Nanobody substitutions against an archaeal peroxiredoxin

The target, a thioredoxin-dependent peroxiredoxin (possibly one domain of it) from unclassified Halobacteriales: MLSEGDTAPDFVLPGTDGDEIGLFALADALEQGPAVIAFYRFDFHPACTDQVCAIRDLEWFEFMAGTRTVAISTDSAFSHRAFAREHDIDFPLLSDDTGTVSDTYGVLSDGVADHGLVSNRATFVVDTDWTVRYAWAADDLDDKPDLRPVKRTLESMA

The starting binder, a nanobody: EVQLQASGGGLVQPGGSLRLSCAASGIDVSRVSMSWYRQAPGKQREVVATIRKIGIEGYQDSVEGRFTISRDMAKNTVYLQMNSLKPEDTAVYFCNAVEYSLRLRSYWGQGTQVTVSS

The predicted pose of the binder on its target:
């Protein structure tokens, strides 16, 4: 898994903003501000829904200085669009259907519920200079992300 | 072309009220995150209030309970109602829009001066 101080790998992934399906380029987002990147296992799974909705429910102003929040799973962008519409997710959901980006971030699982390509639950903050400023990954299926350190990290970078 | 026009600033006594307006064109205020920022002389620009596309509002601790962000979809305009104004609220206020597209876009309006003094 990537650690604080590492250089974040670049990527371009398909995804959705809840309406359109298109491409998201990390390089474009980092030109505007830091990125919060959340990996999760499955669209519509209750624990993953709770994770993504908790991110949705954050007050925005810590993220508003050009900060881009995205969430990534190996589900298709079509599954993501349905998931976003069902839960009013207002940030991009990206499809890592090959597992390649999850693997380069060191968060690809060996399989979950007989699915071979599954992203582990993880959270990264990437600065505009491509430096990882925060990294966390779940050790087991029940670990929940703590968003307070993410907020503190973004505040220290403002 | 996206344009954000902030207005409604002025000179007010402590305890007074002002309402700032941010008229938008080229972008739909119901489909973006809208924010008010402020910058006092010699200070960094800071976020004051935000209203997200989905209607969730957020406020800086120092203004919570005194300031209210709102939007008028018919006029494509976002407001900041500022009550119980204090001298420390003196700053240039800017509106900002962030598009939730896959290509993140951020737009800034020109500032409007708010001065709170006796």
């Amino acid at each position: 898994m990537l650690s604080e101080g590492d250089t974040a790998p670049d990527f371009v992934l398909p995804g959705t903003d809840g309406d359109e399906i298109g491409l998201f380029a990390l390089a474009d987002a980092l030109e505007q501000g830091p990125a919060v990147i959340a990996f999760y296992r499955f669209d519509f799974h209750p624990a993953c829904t709770d994770q993504v909705c908790a991110i949705r429910d954050l007050e925005w102003f810590e993220f508003m200085a050009g900060t881009r929040t995205v969430a990534i799973s190996t589900d298709s962008a079509f599954s993501h669009r349905a998931f976003a519409r069902e839960h009013d997710i207002d940030f991009p959901l990206l499809s890592d259907d090959t597992g390649t980006v999850s693997d380069t971030y060191g968060v690809l699982s060996d399989g979950v519920a007989d699915h071979g390509l599954v992203s582990n639950r993880a959270t990264f903050v990437v600065d505009t200079d491509w430096t990882v400023r925060y990294a966390w990954a779940a050790d087991d299926l029940d670990d929940k992300p703590d968003l307070r350190p993410v907020k503190r990290t973004l505040e220290s970078m403002a | 072309e996206v344009q954000l026009q902030a207005s409604g600033g002025g000179l007010v006594q402590p305890g007074g009220s002002l309402r700032l307006s941010c008229a938008a064109s080229g972008i739909d205020v119901s489909r973006v995150s809208m924010s008010w920022y402020r910058q006092a002389p010699g200070k960094q620009r800071e976020v004051v209030a935000t209203i997200r596309k989905i209607g969730i509002e957020g406020y800086q601790d120092s203004v919570e309970g005194r300031f209210t962000i709102s939007r008028d979809m018919a006029k494509n305009t976002v407001y900041l109602q500022m009550n119980s104004l204090k001298p420390e609220d003196t700053a240039v206020y800017f509106c900002n829009a962030v598009e939730y597209s896959l290509r993140l876009r951020s737009y800034w309006g020109q500032g409007t001066q708010v001065t709170v003094s006796s």

The site is largely acidic. It spans target strand residues Gly15, Thr16, Gly22 and Arg68, helical residues such as Gln32, Arg56 and Glu59, and loops carrying Asp17, Asp90 and Pro92. At the outset, the nanobody's CDR2 lies against Arg56 and Asp90, while CDR3 reaches the strands and Gln32. Numbering is sequential along each chain and follows no antibody scheme.

Every structure and outcome here comes from a prediction model, and no binding was measured. Each round makes substitutions in the running best, initially the starting nanobody, and is compared with it.

What happens in round 1, with Thr50Tyr in CDR2 and Ser101His and Leu102Val in CDR3?

Result: Predicted affinity is lower, and the starting design stays. Before the change, binder Thr50 grazes target Phe61 and Met64, Ser101 hydrogen-bonds to Arg68 through its backbone, and Leu102 rests on Gly15, Thr16, Gly22 and Pro92. The variant cannot be placed reliably. Added bulk at 50 or 101, or shorter reach at 102, could be responsible.

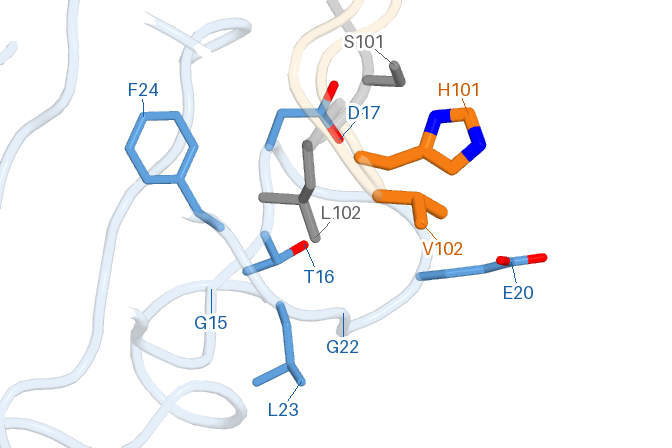
Leu102Val and Ser101His near target Gly15, Thr16 and Gly22, with old side chains gray, new ones orange and target residues blue. These views use one predicted model apiece and draw its polar contacts as dashes; a bond that most other predictions lack is treated as absent in the text.

How does Arg52Ser, alone in CDR2, fare in round 2?

Result: It lowers predicted affinity and is dropped. Binder Arg52 forms a salt bridge with target Asp90 and hydrogen-bonds to the backbone of Arg56 and Leu58. With serine, no dependable pose emerges, probably because this short, neutral side chain cannot span those partners.

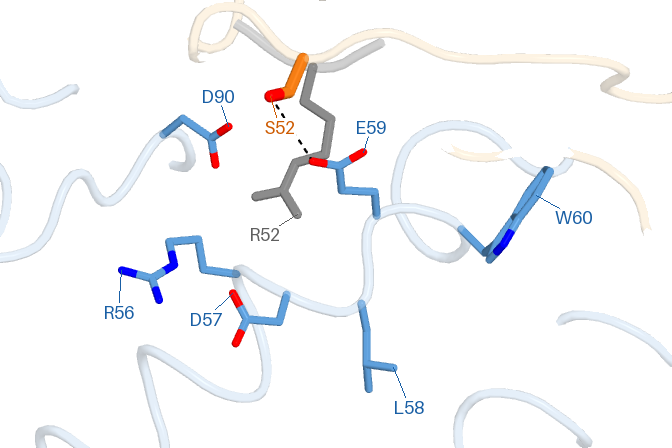
Arg52Ser beside target Arg56, Leu58 and Asp90.

What does round 3 bring, with Lys53Arg in CDR2 and Tyr100Asn and Ser101Gly in CDR3?

Result: Predicted affinity is higher, and all three enter the running best. Where binder Lys53 only brushed target Asp17, arginine hydrogen-bonds to its backbone and leans on Asp90. Asn100 trades tyrosine's packing against Asp90 for hydrogen bonds to Arg68 and the Asp90 backbone. Gly101 retains the backbone bond to Arg68, while Leu102 loses touch with Pro92. The new hydrogen bonds plausibly explain the gain, though this round cannot divide the credit.

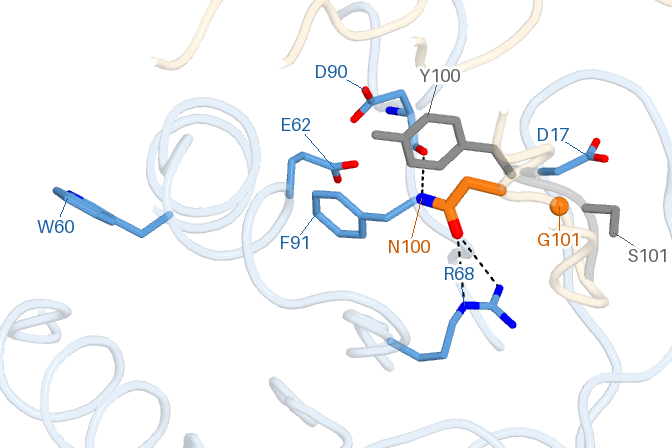
Tyr100Asn and Ser101Gly with target Asp17, Arg68 and Asp90.

Round 4 makes Arg52Asn. What follows?

Result: Predicted affinity is much lower, so arginine stays. The variant has no trustworthy pose to replace the one in which binder Arg52 bonds to target Asp90 and the Arg56 backbone. Asparagine can donate hydrogen bonds, but it seems to lack the necessary length and charge.

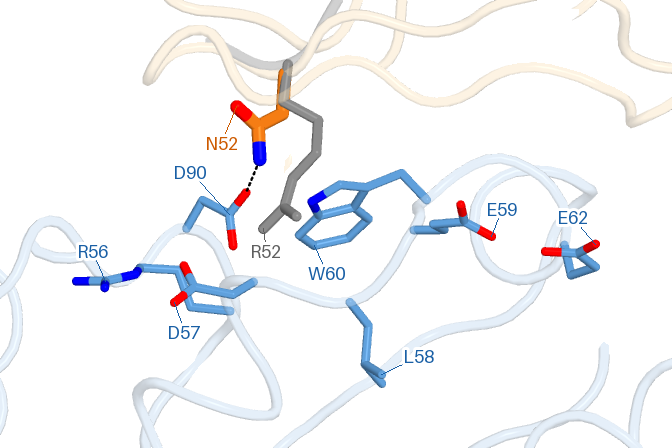
Arg52Asn among target Arg56, Glu62 and Asp90.

What is the effect of Glu99His in CDR3, in round 5?

Result: Predicted affinity is about the same, and the substitution is not kept. Binder Glu99 has no persistent contact. Histidine just reaches target Asp17, while binder Arg53 loses its bond to that residue's backbone. Removing a negative charge near this acidic site brings no evident net benefit.

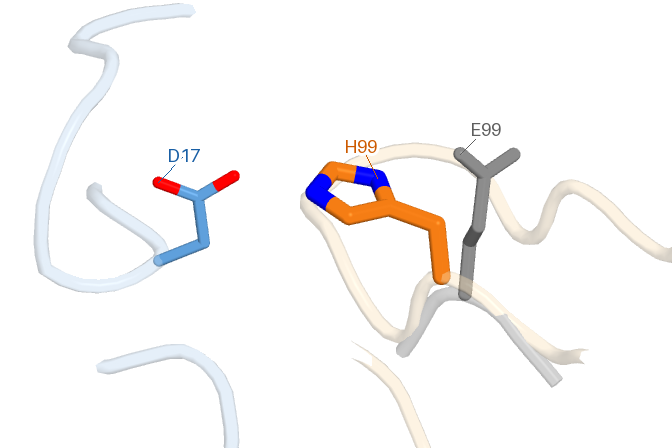
Glu99His near target Asp17.

And Thr50Val in CDR2, in round 6?

Result: There is little change in predicted affinity, so Thr50 remains. Threonine and valine have similar branched shapes, and both sit against target Phe63. The hydroxyl that distinguishes them appears to matter little here.

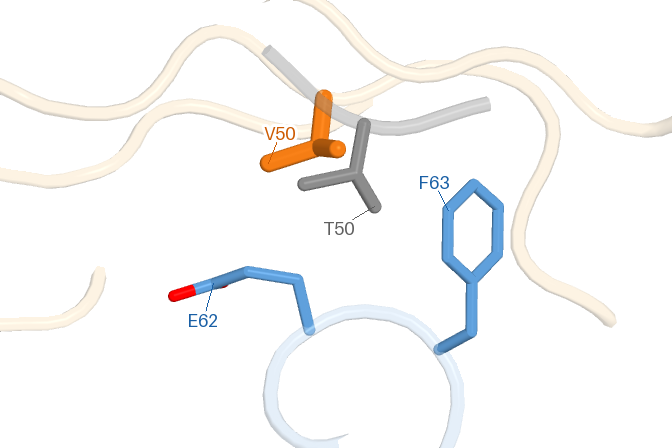
Thr50Val beside target Glu62 and Phe63.

Round 7 combines Arg52Lys, Ile54His and Leu102Tyr. How does it compare?

Result: Predicted affinity is far lower, and the set is discarded. The model finds no convincing placement. The substitutions affect binder Arg52's salt bridge, Ile54's packing against target Arg56, Asp88 and Asp90, and Leu102's seat on Gly15, Thr16 and Gly22. Lysine keeps the charge but lacks arginine's flat, branched hydrogen-bonding tip, although its own effect is not isolated here.

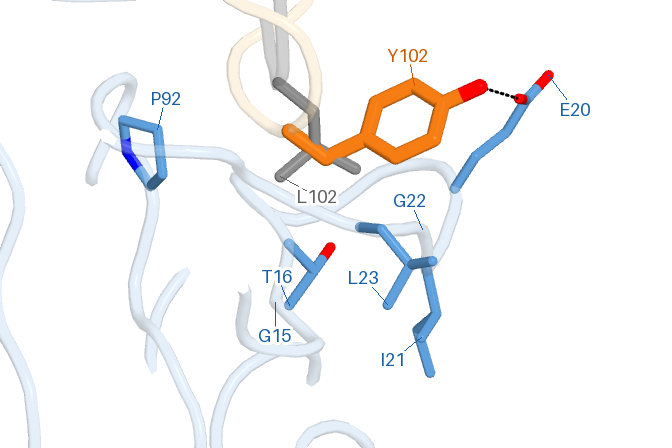
Leu102Tyr over target Gly15, Thr16 and Gly22.

What comes of Ser33Lys in CDR1, with Ile54Val and Ile56Leu in CDR2, in round 8?

Result: The trio has lower predicted affinity and is set aside. Binder position 33 makes no lasting contact as either residue, and Leu56 lies against target Asp57 as isoleucine did. Val54, one carbon smaller than isoleucine, still meets Arg56 and Asp88 but no longer Asp90. That gap may contribute, though the other substitutions cannot be excluded.

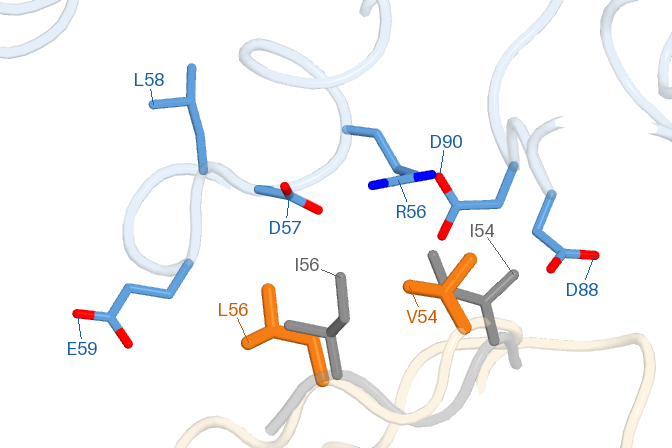
Ile54Val and Ile56Leu near target Arg56, Asp57, Asp88 and Asp90.

Where do Arg52Gly, Arg53Lys and Ile54Val lead in round 9?

Result: They give much lower predicted affinity, and none is retained. In the running best, all three binder positions touch target Asp90, and the arginines also bond to the backbone at Arg56 and Asp17. The variant's pose is unresolved. Losing Arg52 could be enough, judging by rounds 2 and 4.

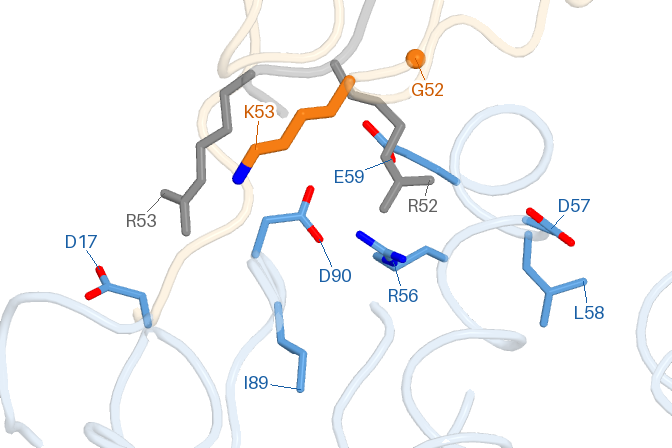
Arg52Gly and Arg53Lys with target Asp17, Arg56 and Asp90.

What does Gly58Ser in CDR2 do in round 10?

Result: Predicted affinity holds roughly steady, and glycine stays. Binder Gly58 skims target Glu59 and Phe63, whereas serine settles against Phe63. There is evidently room for a small side chain, but filling it earns no clear gain.

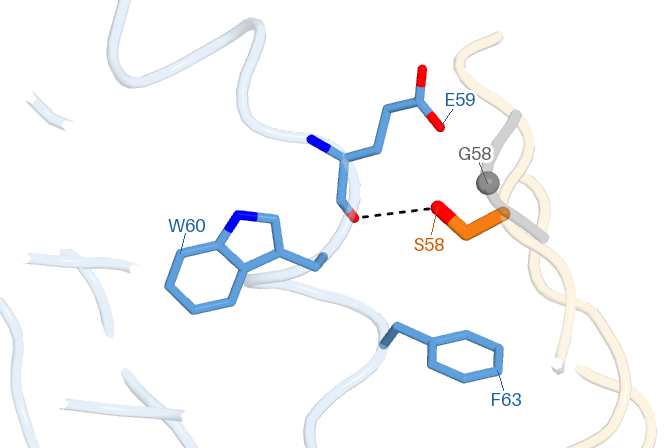
Gly58Ser near target Glu59 and Phe63.

Round 11 tries Tyr59Pro in CDR2 with Arg103Tyr and Leu104Tyr in CDR3. What happens?

Result: Predicted affinity falls sharply, leaving the running best unchanged. Binder Tyr59 has only glancing contact with target Glu59 and Phe63, as Arg103 does with Arg68, while Leu104 nestles against Gln32, Gly66 and Arg68. No reliable pose is found for the variant. Proline may distort the backbone, or the new rings may crowd CDR3.

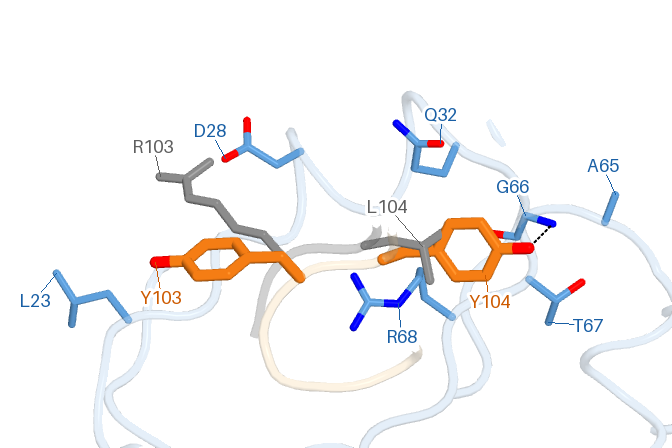
Leu104Tyr and Arg103Tyr near target Gln32, Gly66 and Arg68.

How do Arg31Met in CDR1, Arg52Phe and Gly101Arg fare in round 12?

Result: Far lower predicted affinity rules out the set. The new side chains cannot form the salt bridges from binder Arg31 to target Asp19 and from Arg52 to Asp90. Arginine at 101 also adds bulk where glycine's backbone bonds to Arg68. With the variant's placement uncertain, these remain possible causes.

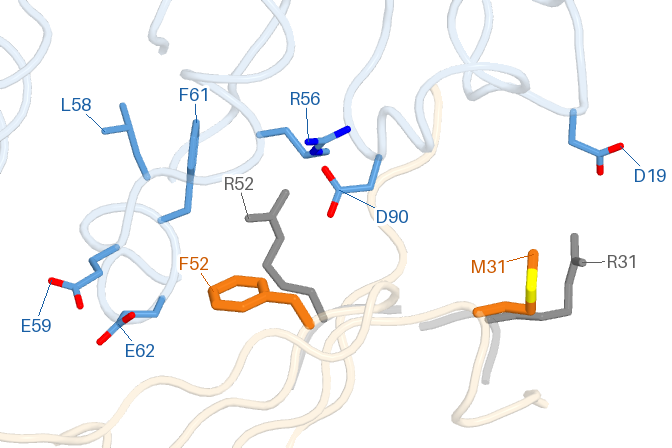
Arg52Phe and Arg31Met with target Asp19, Arg56 and Asp90.

What about Ser33Asp, alone in CDR1, in round 13?

Result: Predicted affinity is higher, and Asp33 joins the running best. Binder Ser33 had no regular contact, and aspartate puts a negative charge near target Asp90, which would ordinarily repel. Elsewhere, framework Val47 gains contact with target Phe61, and Asn100 loses its bond to the Asp90 backbone. These contacts do not readily explain the improvement.

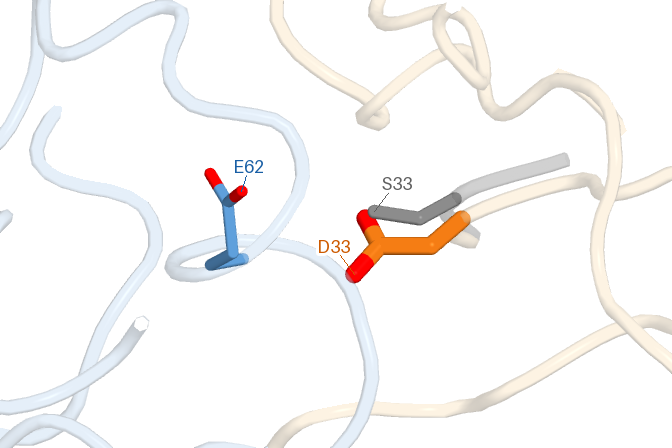
Ser33Asp with target Glu62.

Round 14 makes Arg53Ser. How does the design respond?

Result: Its predicted affinity is lower, so Arg53 is kept. Binder Arg53 bonds to the target's Asp17 backbone and lies against Asp90, but serine only grazes Asp90. Asn100 recovers its bond to the Asp90 backbone, apparently without making up the loss. This suggests that arginine's reach and charge are useful between the two aspartates.

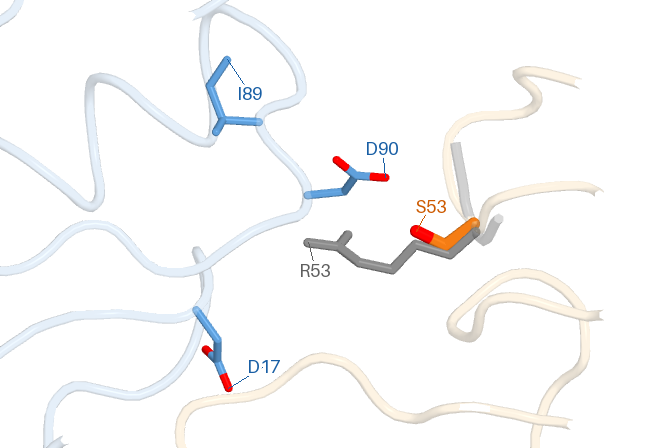
Arg53Ser near target Asp17 and Asp90.

What is the outcome of Ile54Asp in round 15?

Result: A large drop in predicted affinity means isoleucine stays. Binder Ile54 fits against target Arg56, Asp88 and Asp90, and the aspartate variant yields no credible pose. Although aspartate might pair with Arg56, it probably sacrifices nonpolar packing while forcing a negative charge toward two others.

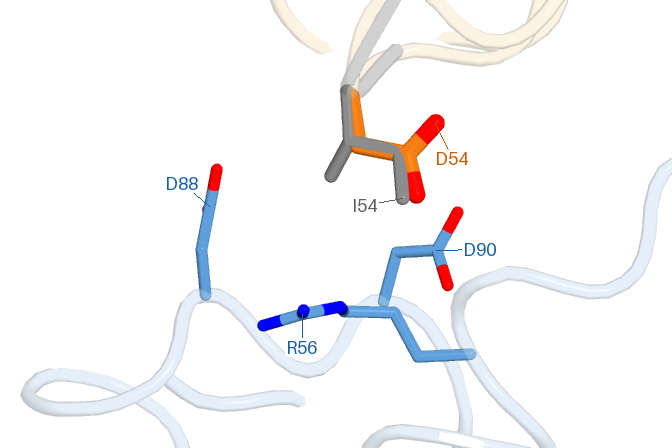
Ile54Asp, laid onto the earlier design's pose, with target Arg56, Asp88 and Asp90.

In round 16, what do Arg31Lys, Glu57Ile and Arg105Glu do, one in each CDR?

Result: Together they give higher predicted affinity and become part of the running best. Binder Arg31 has by now lost its steady contact with the target, and lysine makes none either. The same lack of contact holds for both residues at 105. Position 57 lightly touches target Glu59 before and after, so removing its negative charge may ease repulsion. The contacts otherwise offer no explanation, and no single substitution can be credited.

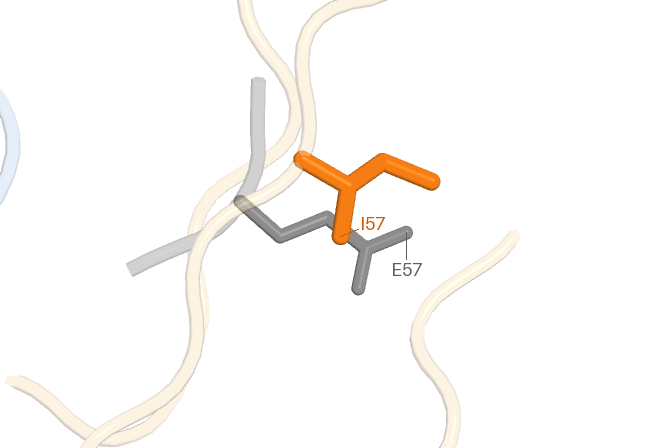
Glu57Ile, with no target residue close enough to be drawn.

Round 17 changes CDR3 with Asn100His, Leu102Phe and Arg103Leu. What follows?

Result: Predicted affinity is much lower, and the changes are rejected. Binder Phe102 keeps leucine's partners, spreads onto target Asp17, Ile21, Leu23, Phe24 and Pro92, and makes a backbone bond to Arg68. Leu103 meets Asp28 and Ala29, where arginine only brushed Arg68. His100 packs against Asp90 and bonds to its backbone, as Asn100 again does in the running best, but lacks asparagine's bond to Arg68.

The pose also shifts, so binder Arg53 loses Asp17 and Asp90, and Ile54 loses Asp90. The broader CDR3 contact seems to come at the expense of CDR2's hold.

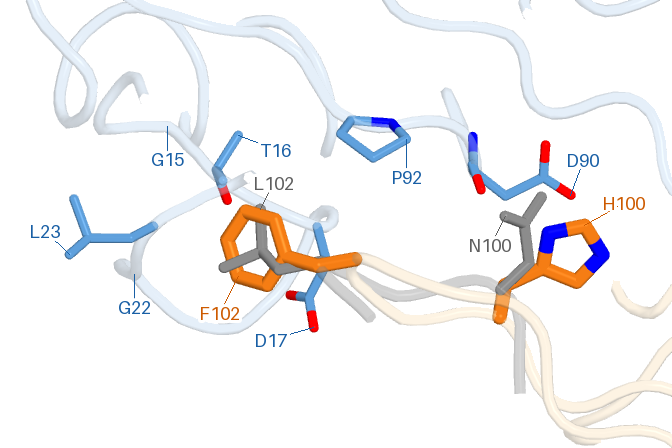
Leu102Phe and Asn100His with target Gly15, Thr16, Gly22, Asp90 and Pro92.

How do Arg52Gln, Ile56Asp and Leu102Tyr compare in round 18?

Result: The variant's predicted affinity is far lower, and the running best stands. Binder Arg52 now forms salt bridges with both target Glu62 and Asp90, which neutral glutamine cannot reproduce. The other substitutions replace Ile56, which rests on target Arg56, and Leu102, which covers Gly15, Thr16 and Gly22. The pose becomes too uncertain to assign new contacts.

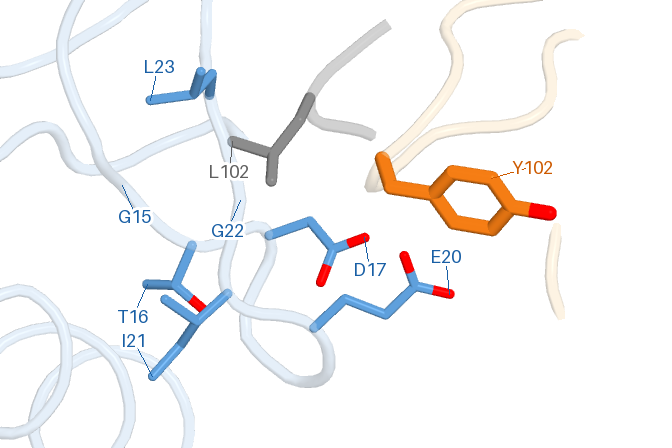
Leu102Tyr, laid onto the earlier design's pose, near target Gly15, Thr16 and Gly22.

The overall best is the design from round 16, with a confidently modelled interface and much higher predicted affinity than the start. It carries Arg31Lys, Ser33Asp, Lys53Arg, Glu57Ile, Tyr100Asn, Ser101Gly and Arg105Glu.

Its sequence: EVQLQASGGGLVQPGGSLRLSCAASGIDVSKVDMSWYRQAPGKQREVVATIRRIGIIGYQDSVEGRFTISRDMAKNTVYLQMNSLKPEDTAVYFCNAVENGLRLESYWGQGTQVTVSS

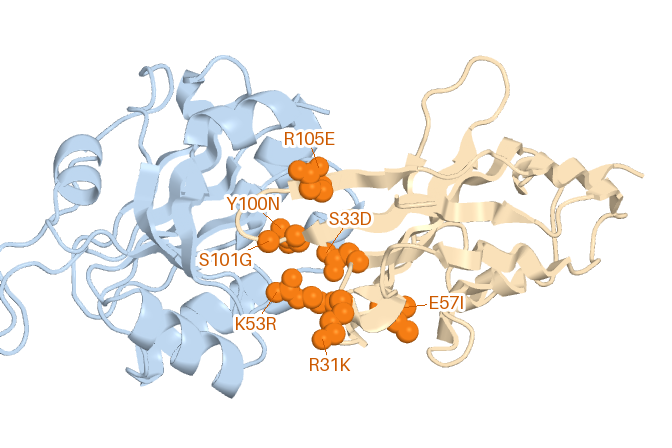
The whole final complex, with the target pale blue, the binder pale orange and side chains that differ from the start as orange spheres.

What does this target want from a binder? The predictions favor a CDR2 gathered around target Asp90. Binder position 52 calls for arginine, linking Asp90, Glu62 and the Arg56 backbone, and every variant without it loses a reliable pose. Arginine is also favored at 53, reaching the Asp17 backbone, and nonpolar isoleucine at 54, against Arg56, Asp88 and Asp90.

In CDR3, the favored combination has polar Asn100 bonding to target Arg68 and the Asp90 backbone, Gly101 bonding to Arg68, and leucines at 102 and 104 resting on the strand surface and Gln32. Asp33 is favored for unclear reasons, while the single substitutions at 50, 58 and 99 make little difference.

The predictions argue against replacing Arg52, shortening Arg53 to serine or placing an acid at 54. Aromatic rings at 102 or 104 also fare poorly, though they appear only alongside other substitutions. Extra contact is best avoided if it pulls CDR2 away from Asp90.